Biochemist: Let's start with the surface this binder covers on acyl carrier protein from Rhizobium: a mostly helical patch where greasy side chains sit among many acids. The binder is a 76-residue minibinder. These are the two chains.

Target: MSDVAERVKKTIAGYLDIPTDDVSDRASFSDDLGLDSLAMMELVIAFEEEFSVEFDDRSVEATKTVADAIAAVSALCSPPE
Starting binder: QAKDRDTKRQLAEIDRILERRKKQMDAKEFEYVKRVLRRLIKRLNKTGKHDIDVEELFDIVLKRAKARARRKKRAR

In silico complex, binder last:
Amino acid sequence: MSDVAERVKKTIAGYLDIPTDDVSDRASFSDDLGLDSLAMMELVIAFEEEFSVEFDDRSVEATKTVADAIAAVSALCSPPE
Amino acid sequence: QAKDRDTKRQLAEIDRILERRKKQMDAKEFEYVKRVLRRLIKRLNKTGKHDIDVEELFDIVLKRAKARARRKKRAR
């Protein structure tokens, strides 16, 4: 598991107070993990703090699953040269 | 189009509430509440939510921001 992927899952698990191993890459934040809109925005802030990045509005809107979050954070941590 | 105007009005309302109540927040809480509320309002309007009460959401988010800060202090 990549460092970004593991840290993203740990951030999610800490927010939800569940084991990190219970956070599936395919899980939907709303449908599978039960986050409402407020919880999702708080989680985005937690990602930004963990990785020292800032999501733009498109990245926030596109982040619907755990895999989406991993991809979004990965892209923000390694901007194109 | 009507959603865009509602969003702009509500974002301006957030700014007014933040200024009016800024003494209830330290700088970290202020920025957290601002960032959460602005994103929340944009998302709620995109999903077609109706009758959004910005002051009520502000109170909810502020309470959560203070609880979050207390958890971080205890983790030391």

What holds them together at the outset?

Structural biologist: Mostly the binder's second helix, with help from its third. Binder Tyr32, Arg35 and Val36 pack on target Ile45, and binder Leu40 packs on target Ser37 and Leu38. Around them, binder arginines and lysines pair with target acids, including Glu42, Glu48, Glu49, Asp57 and Glu61. Target Ser37 is the serine that carries the phosphopantetheine arm in acyl carrier proteins. Structures and binding changes alike are computed by a model that scores predicted interfaces; none of this is measured.

Biochemist: The first design has Y32N and R39T, both on helix 2. Beneficial, detrimental or neutral?

Structural biologist: Detrimental, and by a wide margin, in the prediction. Binder Tyr32 packs on target Ile45. Binder Arg39 packs on target Met41, pairs with target Glu48 and hydrogen-bonds to the backbone of target Phe55. With both swaps the model finds no placement it trusts, so new contacts can't be read. Threonine has no charge to offer Glu48, which may contribute, but the two effects can't be separated. The start remains the current lead.

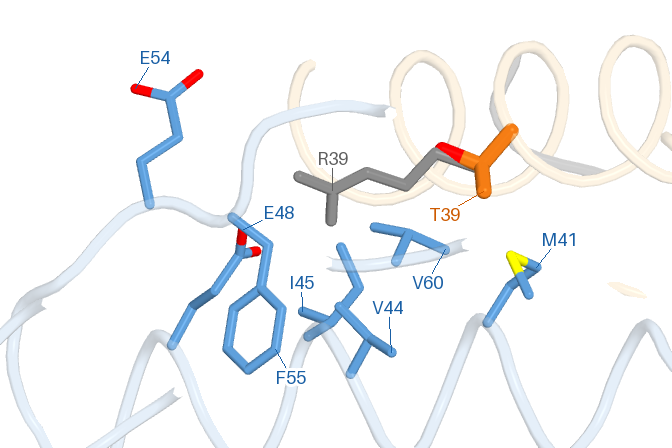
Close-up of R39T laid onto the earlier design's pose, near target Met41, Glu48 and Phe55, with the old side chain gray, the new one orange and the target blue. Throughout, dashed lines are the polar contacts of just the one model drawn; a bond that most other predictions lack is treated as absent in the text.

Biochemist: What does R71K, on helix 3, do to the interaction with the target?

Structural biologist: Nothing notable; the predicted interaction holds. Binder Arg71 has no steady target contact, whereas Lys71 hydrogen-bonds to the backbone of target Gly14. Binder Tyr32 also gains a hydrogen bond to target Glu42. The positive charge is kept, and the extra contacts seem to add little. The swap is not carried forward.

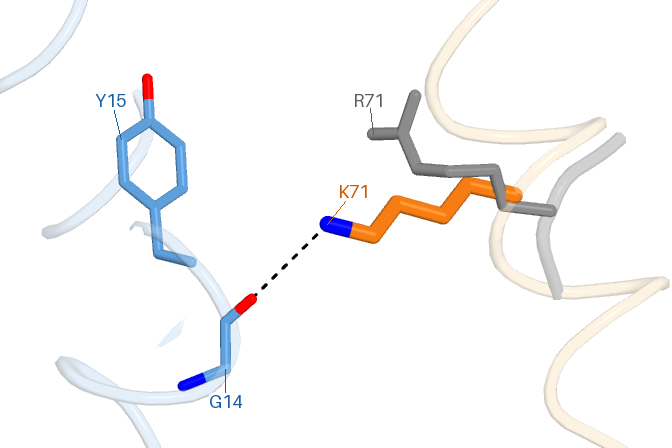
Close-up of R71K beside target Gly14 and Tyr15.

Biochemist: Now K46R and T47Q, neighbours on helix 2. What would you expect if they were tested together?

Structural biologist: Stronger binding, probably, going by the prediction. Binder Arg46 keeps what Lys46 has, packing and a salt bridge with target Glu61. Binder Thr47 has no steady contact, and Gln47 only grazes target Ser37. So the listed contacts hardly explain the gain, and neither swap can claim it alone. Both carry forward in the new current lead.

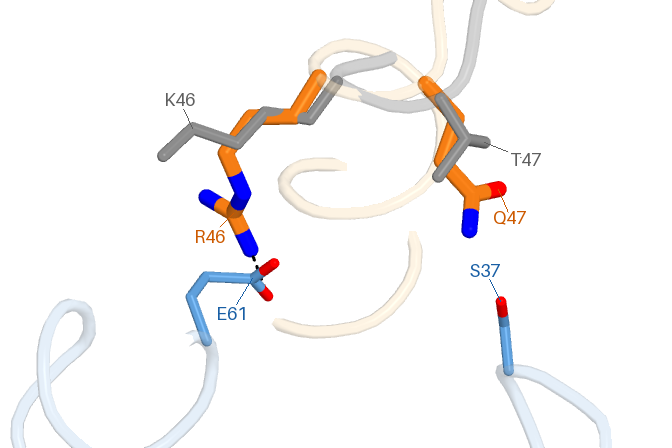
Close-up of K46R and T47Q beside target Ser37 and Glu61.

Biochemist: On that lead, does V36L on helix 2 with K72N on helix 3 retain less affinity?

Structural biologist: No, it is predicted to retain about the same. Binder Val36 packs on target Glu42 and Ile45; Leu36 keeps both and adds target Leu38 and Met41. Binder Lys72 has a salt bridge with target Glu49, and Asn72 has no steady contact. Perhaps the larger greasy side chain offsets the lost charge, but the pair can't prove it. Neither is kept.

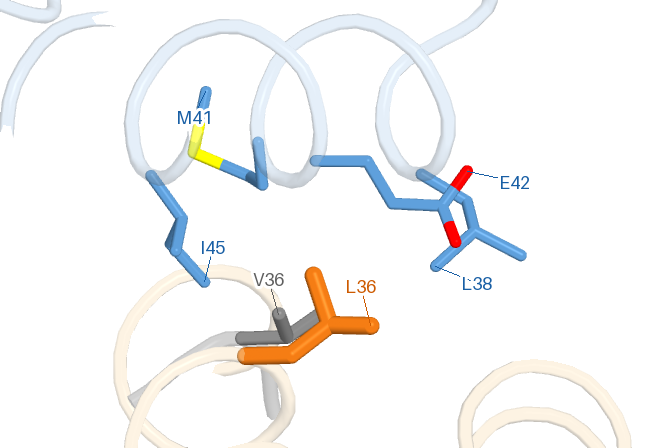
Close-up of V36L beside target Leu38, Met41, Glu42 and Ile45.

Biochemist: True or false: R35Q on helix 2 plus R64L on helix 3 changes binding very little?

Structural biologist: False; binding is predicted to deteriorate badly. Binder Arg35 packs on target Ile45 and pairs with target Glu48. Binder Arg64 packs on target Leu38 and Glu42, pairs with Glu42 and hydrogen-bonds to target Tyr15. The model can't place the new design reliably. Both swaps remove a positive charge that faces an acid, a likely cause, though not one that can be assigned to either position. The current lead stands.

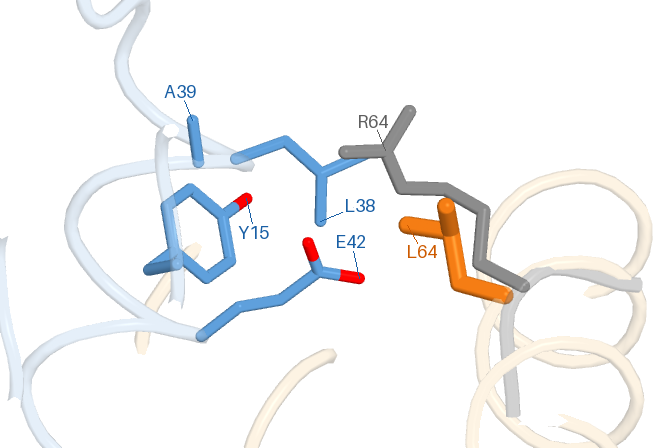
Close-up of R64L laid onto the earlier design's pose, near target Tyr15, Leu38 and Glu42.

Biochemist: Does V36W, on its own, make a better binder?

Structural biologist: No, a much worse one, by prediction. Yet binder Trp36 packs on target Leu38, Met41, Glu42 and Ile45, the same four residues that Leu36 reaches. Elsewhere, binder Arg35 loses its packing on target Ile45, while binder Gln47 gains a hydrogen bond to target Ser37. The contact list alone doesn't account for so large a drop; tryptophan's bulk may be too much here. Val36 stays.

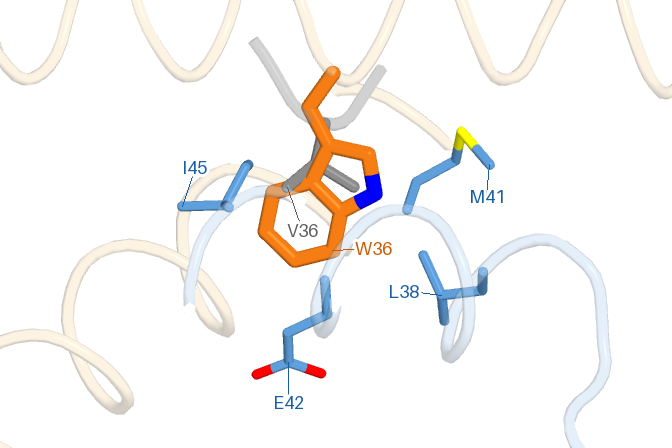
Close-up of V36W beside target Leu38, Met41, Glu42 and Ile45.

Biochemist: And V36K at the same position: beneficial, detrimental or neutral?

Structural biologist: Detrimental again, strongly so in the prediction. Binder Val36 gives up its packing on target Glu42 and Ile45, and the model offers no dependable pose in return. A charged side chain probably suits the greasy Ile45 poorly, even with Glu42 nearby. Val36 stays in the lead.

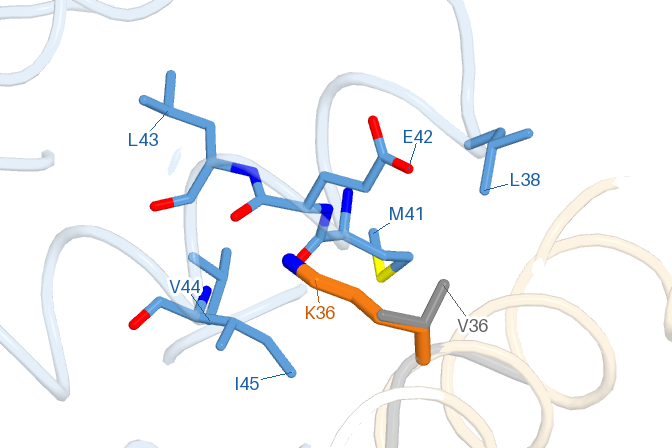
Close-up of V36K laid onto the earlier design's pose, near target Glu42 and Ile45.

Biochemist: What do R35K on helix 2 and R64V with K72F on helix 3 do to the interaction?

Structural biologist: Together they loosen it greatly, according to the model. At stake are the salt bridges from binder Arg35 to target Glu48, Arg64 to target Glu42 and Lys72 to target Glu49. No trustworthy pose emerges, so their replacements can't be judged individually. R35K keeps its charge, but the other two swaps lose theirs beside acids, which plausibly hurts. None is adopted.

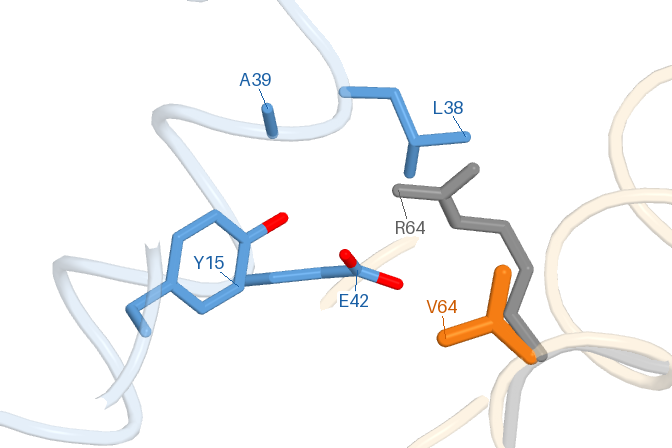
Close-up of R64V laid onto the earlier design's pose, near target Tyr15, Leu38 and Glu42.

Biochemist: Next come V36M, R39L and R46K, all on helix 2. What would you expect?

Structural biologist: Much weaker binding, likely, as the model sees it. The whole pose shifts. Binder Met36 still packs on target Glu42 and Ile45, but Leu39 exchanges Arg39's contacts with Met41, Glu48 and Phe55 for packing on target Ile45 and Glu49. Binder Lys46 loses target Glu61 and only grazes Asp57. Binder Arg35 moves its salt bridge from target Glu48 to Glu49. Losing the charge at 39 may matter, but three swaps share the blame. The lead is unchanged.

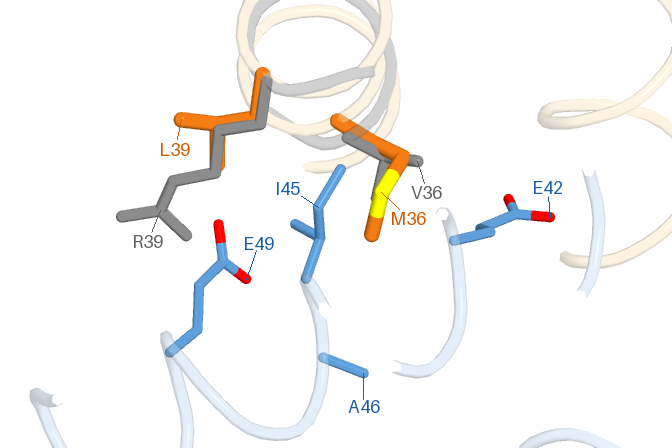
Close-up of V36M and R39L, with the old binder laid onto the new pose, near target Glu42, Ile45 and Glu49.

Biochemist: Does the design with R35M and L40Y, also on helix 2, retain less affinity than the current lead?

Structural biologist: Yes, far less, by prediction. Binder Met35 still packs on target Ile45 but can't pair with target Glu48. Binder Tyr40 keeps Leu40's packing on target Ser37 and Leu38, and even adds a hydrogen bond to Ser37. Meanwhile binder Lys42 loses its salt bridge with target Asp57, and binder Arg43 its hydrogen bond to Ser37. Fewer charge pairs probably weaken the fit, whichever swap is responsible. Neither goes forward.

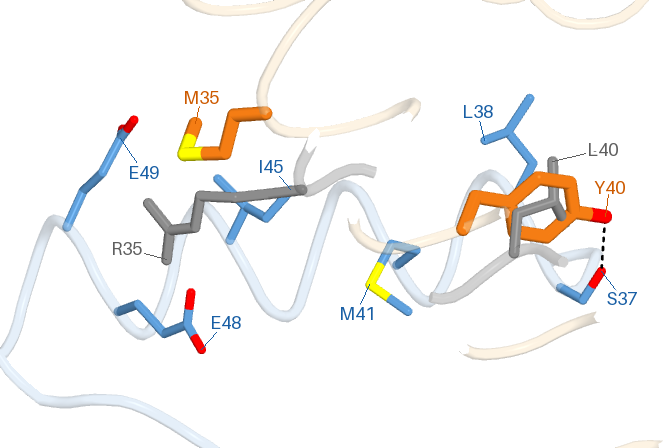
Close-up of R35M and L40Y beside target Ser37, Leu38, Ile45 and Glu48.

Biochemist: True or false: R35K and R39Q on helix 2, with R68E on helix 3, change binding very little?

Structural biologist: False; the predicted binding deteriorates sharply. Binder Arg35 and Arg39 both pair with target Glu48, and binder Arg68 pairs with target Glu49. The modelled pose is too uncertain to show what replaces them. R68E puts a negative charge where the partner is already negative, so repulsion is a reasonable suspect, though not an isolated one. The lead keeps all three arginines.

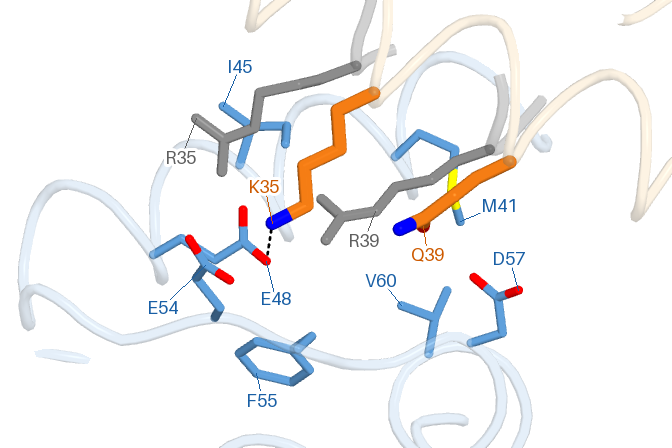
Close-up of R35K and R39Q laid near target Met41, Ile45, Glu48 and Phe55.

Biochemist: Do K42H and R43Q, side by side on helix 2, make a better binder?

Structural biologist: No, a much worse one in the prediction. Binder His42 packs on target Asp57 but loses Lys42's salt bridge. In the lead, binder Arg43 packs on target Ser37 and Met41, hydrogen-bonds to Ser37 and pairs with target Glu61; Gln43 only brushes Ser37 and Met41. Weaker charge pairing is the likely theme, shared between the two swaps. Both are dropped.

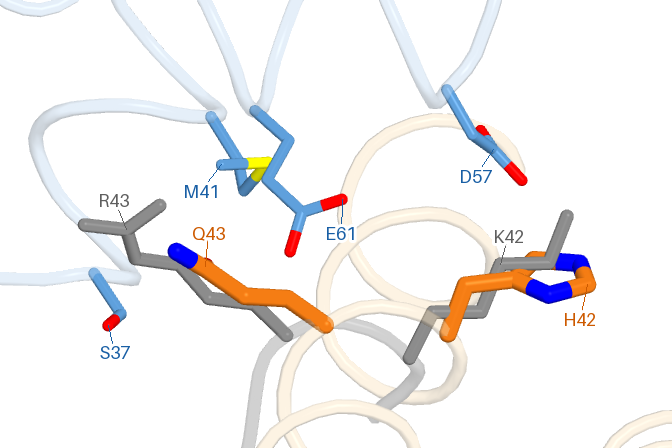
Close-up of K42H and R43Q beside target Ser37, Met41, Asp57 and Glu61.

Biochemist: Label L40D, R43L and Q47M, again on helix 2: beneficial, detrimental or neutral?

Structural biologist: Detrimental, with a large predicted loss. Binder Leu40 packs on target Ser37 and Leu38, Arg43 makes the contacts just described, and Gln47 barely reaches Ser37. No convincing pose survives the three swaps. An aspartate probably fits badly against greasy Leu38, but its share can't be isolated. The current lead holds.

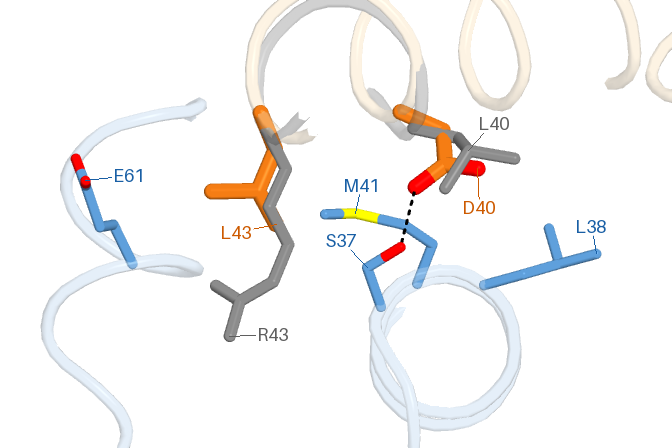
Close-up of L40D and R43L near target Ser37, Leu38, Met41 and Glu61.

Biochemist: What do R43F on helix 2 and R64H on helix 3 do to the interaction?

Structural biologist: Nothing notable; it is predicted to hold. Binder Phe43 packs on target Ser37, Met41 and Glu61, giving up Arg43's hydrogen bond and salt bridge. Binder His64 still packs on target Leu38 and Glu42 and hydrogen-bonds to Glu42, but loses Tyr15. Binder Lys72 also loses target Glu49. Phenylalanine's broad greasy surface may compensate for lost polar contacts, though the pairing leaves that open. Neither swap is kept.

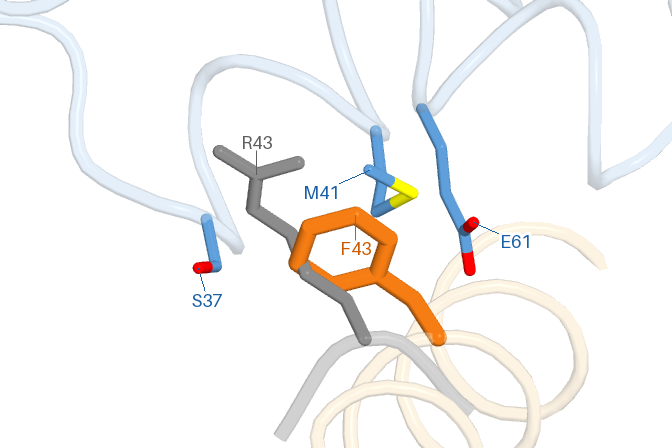
Close-up of R43F beside target Ser37, Met41 and Glu61.

Biochemist: What would you expect of K28Y, alone, near the start of helix 2?

Structural biologist: Stronger binding, probably, on the model's evidence. Binder Lys28 has no steady target contact, while Tyr28 packs on target Glu49 and hydrogen-bonds to it. A tyrosine can do both, which likely helps. Binder Tyr32 also gains a hydrogen bond to target Glu42, although binder Arg43 loses its bond to Ser37. As the only swap, K28Y earns the credit and joins K46R and T47Q in the new current lead.

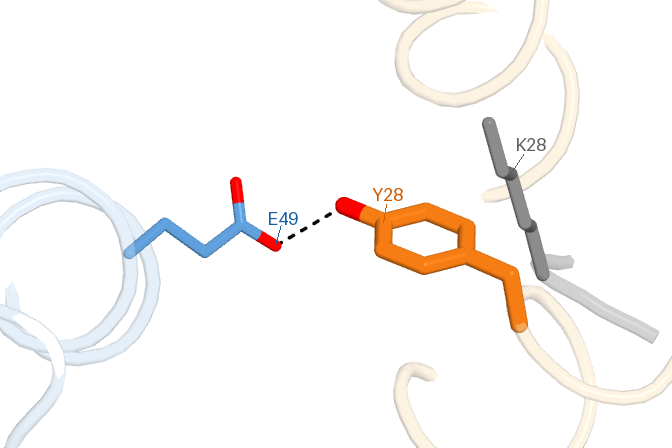
Close-up of K28Y beside target Glu49.

Biochemist: On top of that, K42R and R43F on helix 2, plus L57N on helix 3. Does this design retain less affinity?

Structural biologist: No, it is predicted to hold more. Binder Arg42 preserves Lys42's packing and salt bridge with target Asp57. Binder Arg43 now packs only on target Met41; Phe43 adds Ser37 and Glu61. Binder Leu57 has no steady contact, and Asn57 just grazes target Leu38. The wider greasy contact at 43 may help, but the gain belongs to the trio. All three carry forward.

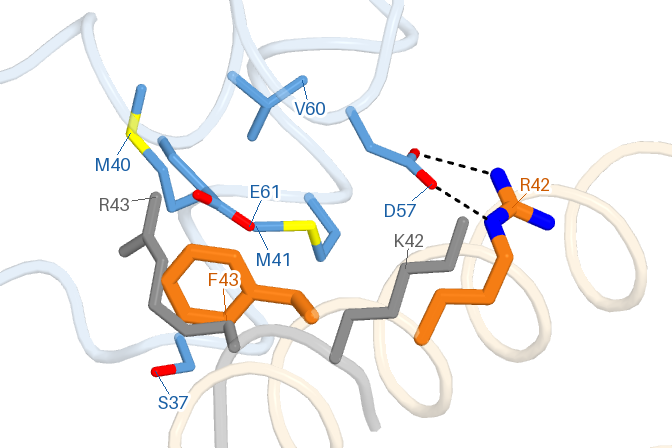
Close-up of K42R and R43F beside target Ser37, Met41, Asp57 and Glu61.

Biochemist: True or false: N57M, by itself, changes binding very little?

Structural biologist: False; binding is predicted to deteriorate, plainly but not drastically. Binder Met57 loses Asn57's faint touch on target Leu38, and binder Ile60 stops packing there too. Yet binder Arg64 gains contacts with target Tyr15, Leu38 and Glu42, so the contacts don't settle why the result is worse. Asn57 stays.

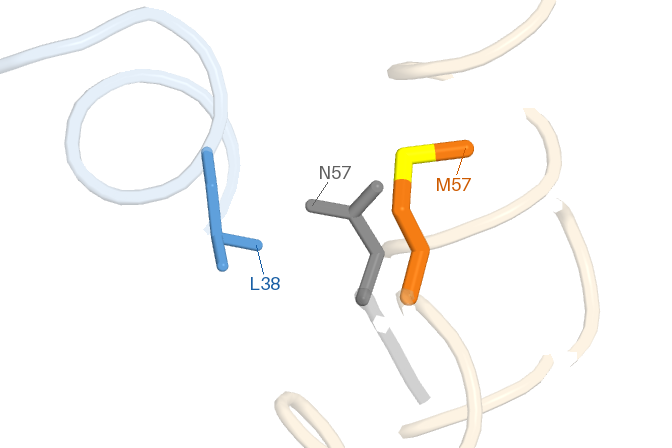
Close-up of N57M beside target Leu38.

Biochemist: So which design comes out on top overall?

Structural biologist: The one carrying K28Y, K42R, R43F, K46R, T47Q and L57N, predicted to bind far better than the start.

Best binder: QAKDRDTKRQLAEIDRILERRKKQMDAYEFEYVKRVLRRLIRFLNRQGKHDIDVEENFDIVLKRAKARARRKKRAR

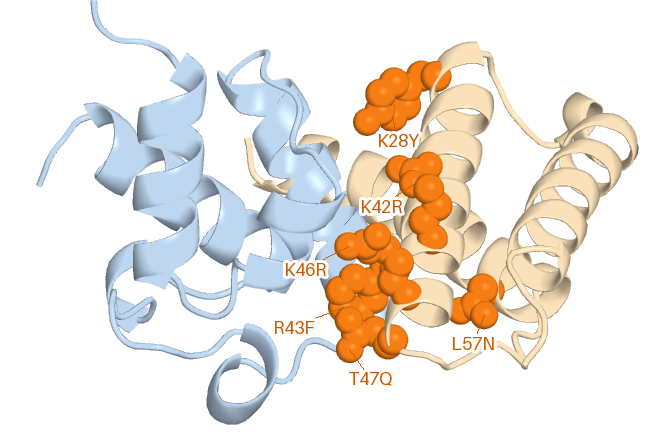
The whole complex, with the target pale blue, the binder pale orange and the side chains that differ from the start as orange spheres.

Biochemist: What, then, does this target want from a binder?

Structural biologist: The predictions favor a greasy centre on helix 2 framed by positive charge. At 36, keep a modest greasy residue: valine serves, leucine is tolerated alongside K72N, and tryptophan or lysine alone is costly. Leucine at 40 suits target Ser37, Leu38 and Met41; designs replacing it do badly, but always with other swaps. Phenylalanine at 43 looks promising on target Met41, though it is never tested alone.

Around that centre, keep arginine at 35 and 39 for target Glu48. Every design changing either fares much worse, even with lysine at 35, but none isolates the position. Keep positive charge at 42 and 46 for target Asp57 and Glu61. On helix 3, arginine at 64 and 68 suits target Glu42; histidine at 64 is tolerated in one pair, while greasy residues there appear only in failing combinations. Tyrosine at 28 has the clearest support, reaching target Glu49. At 57, asparagine is favored over methionine, for reasons the contacts leave open. Above all, avoid stripping positive charge from the acid-facing positions, or adding negative charge there.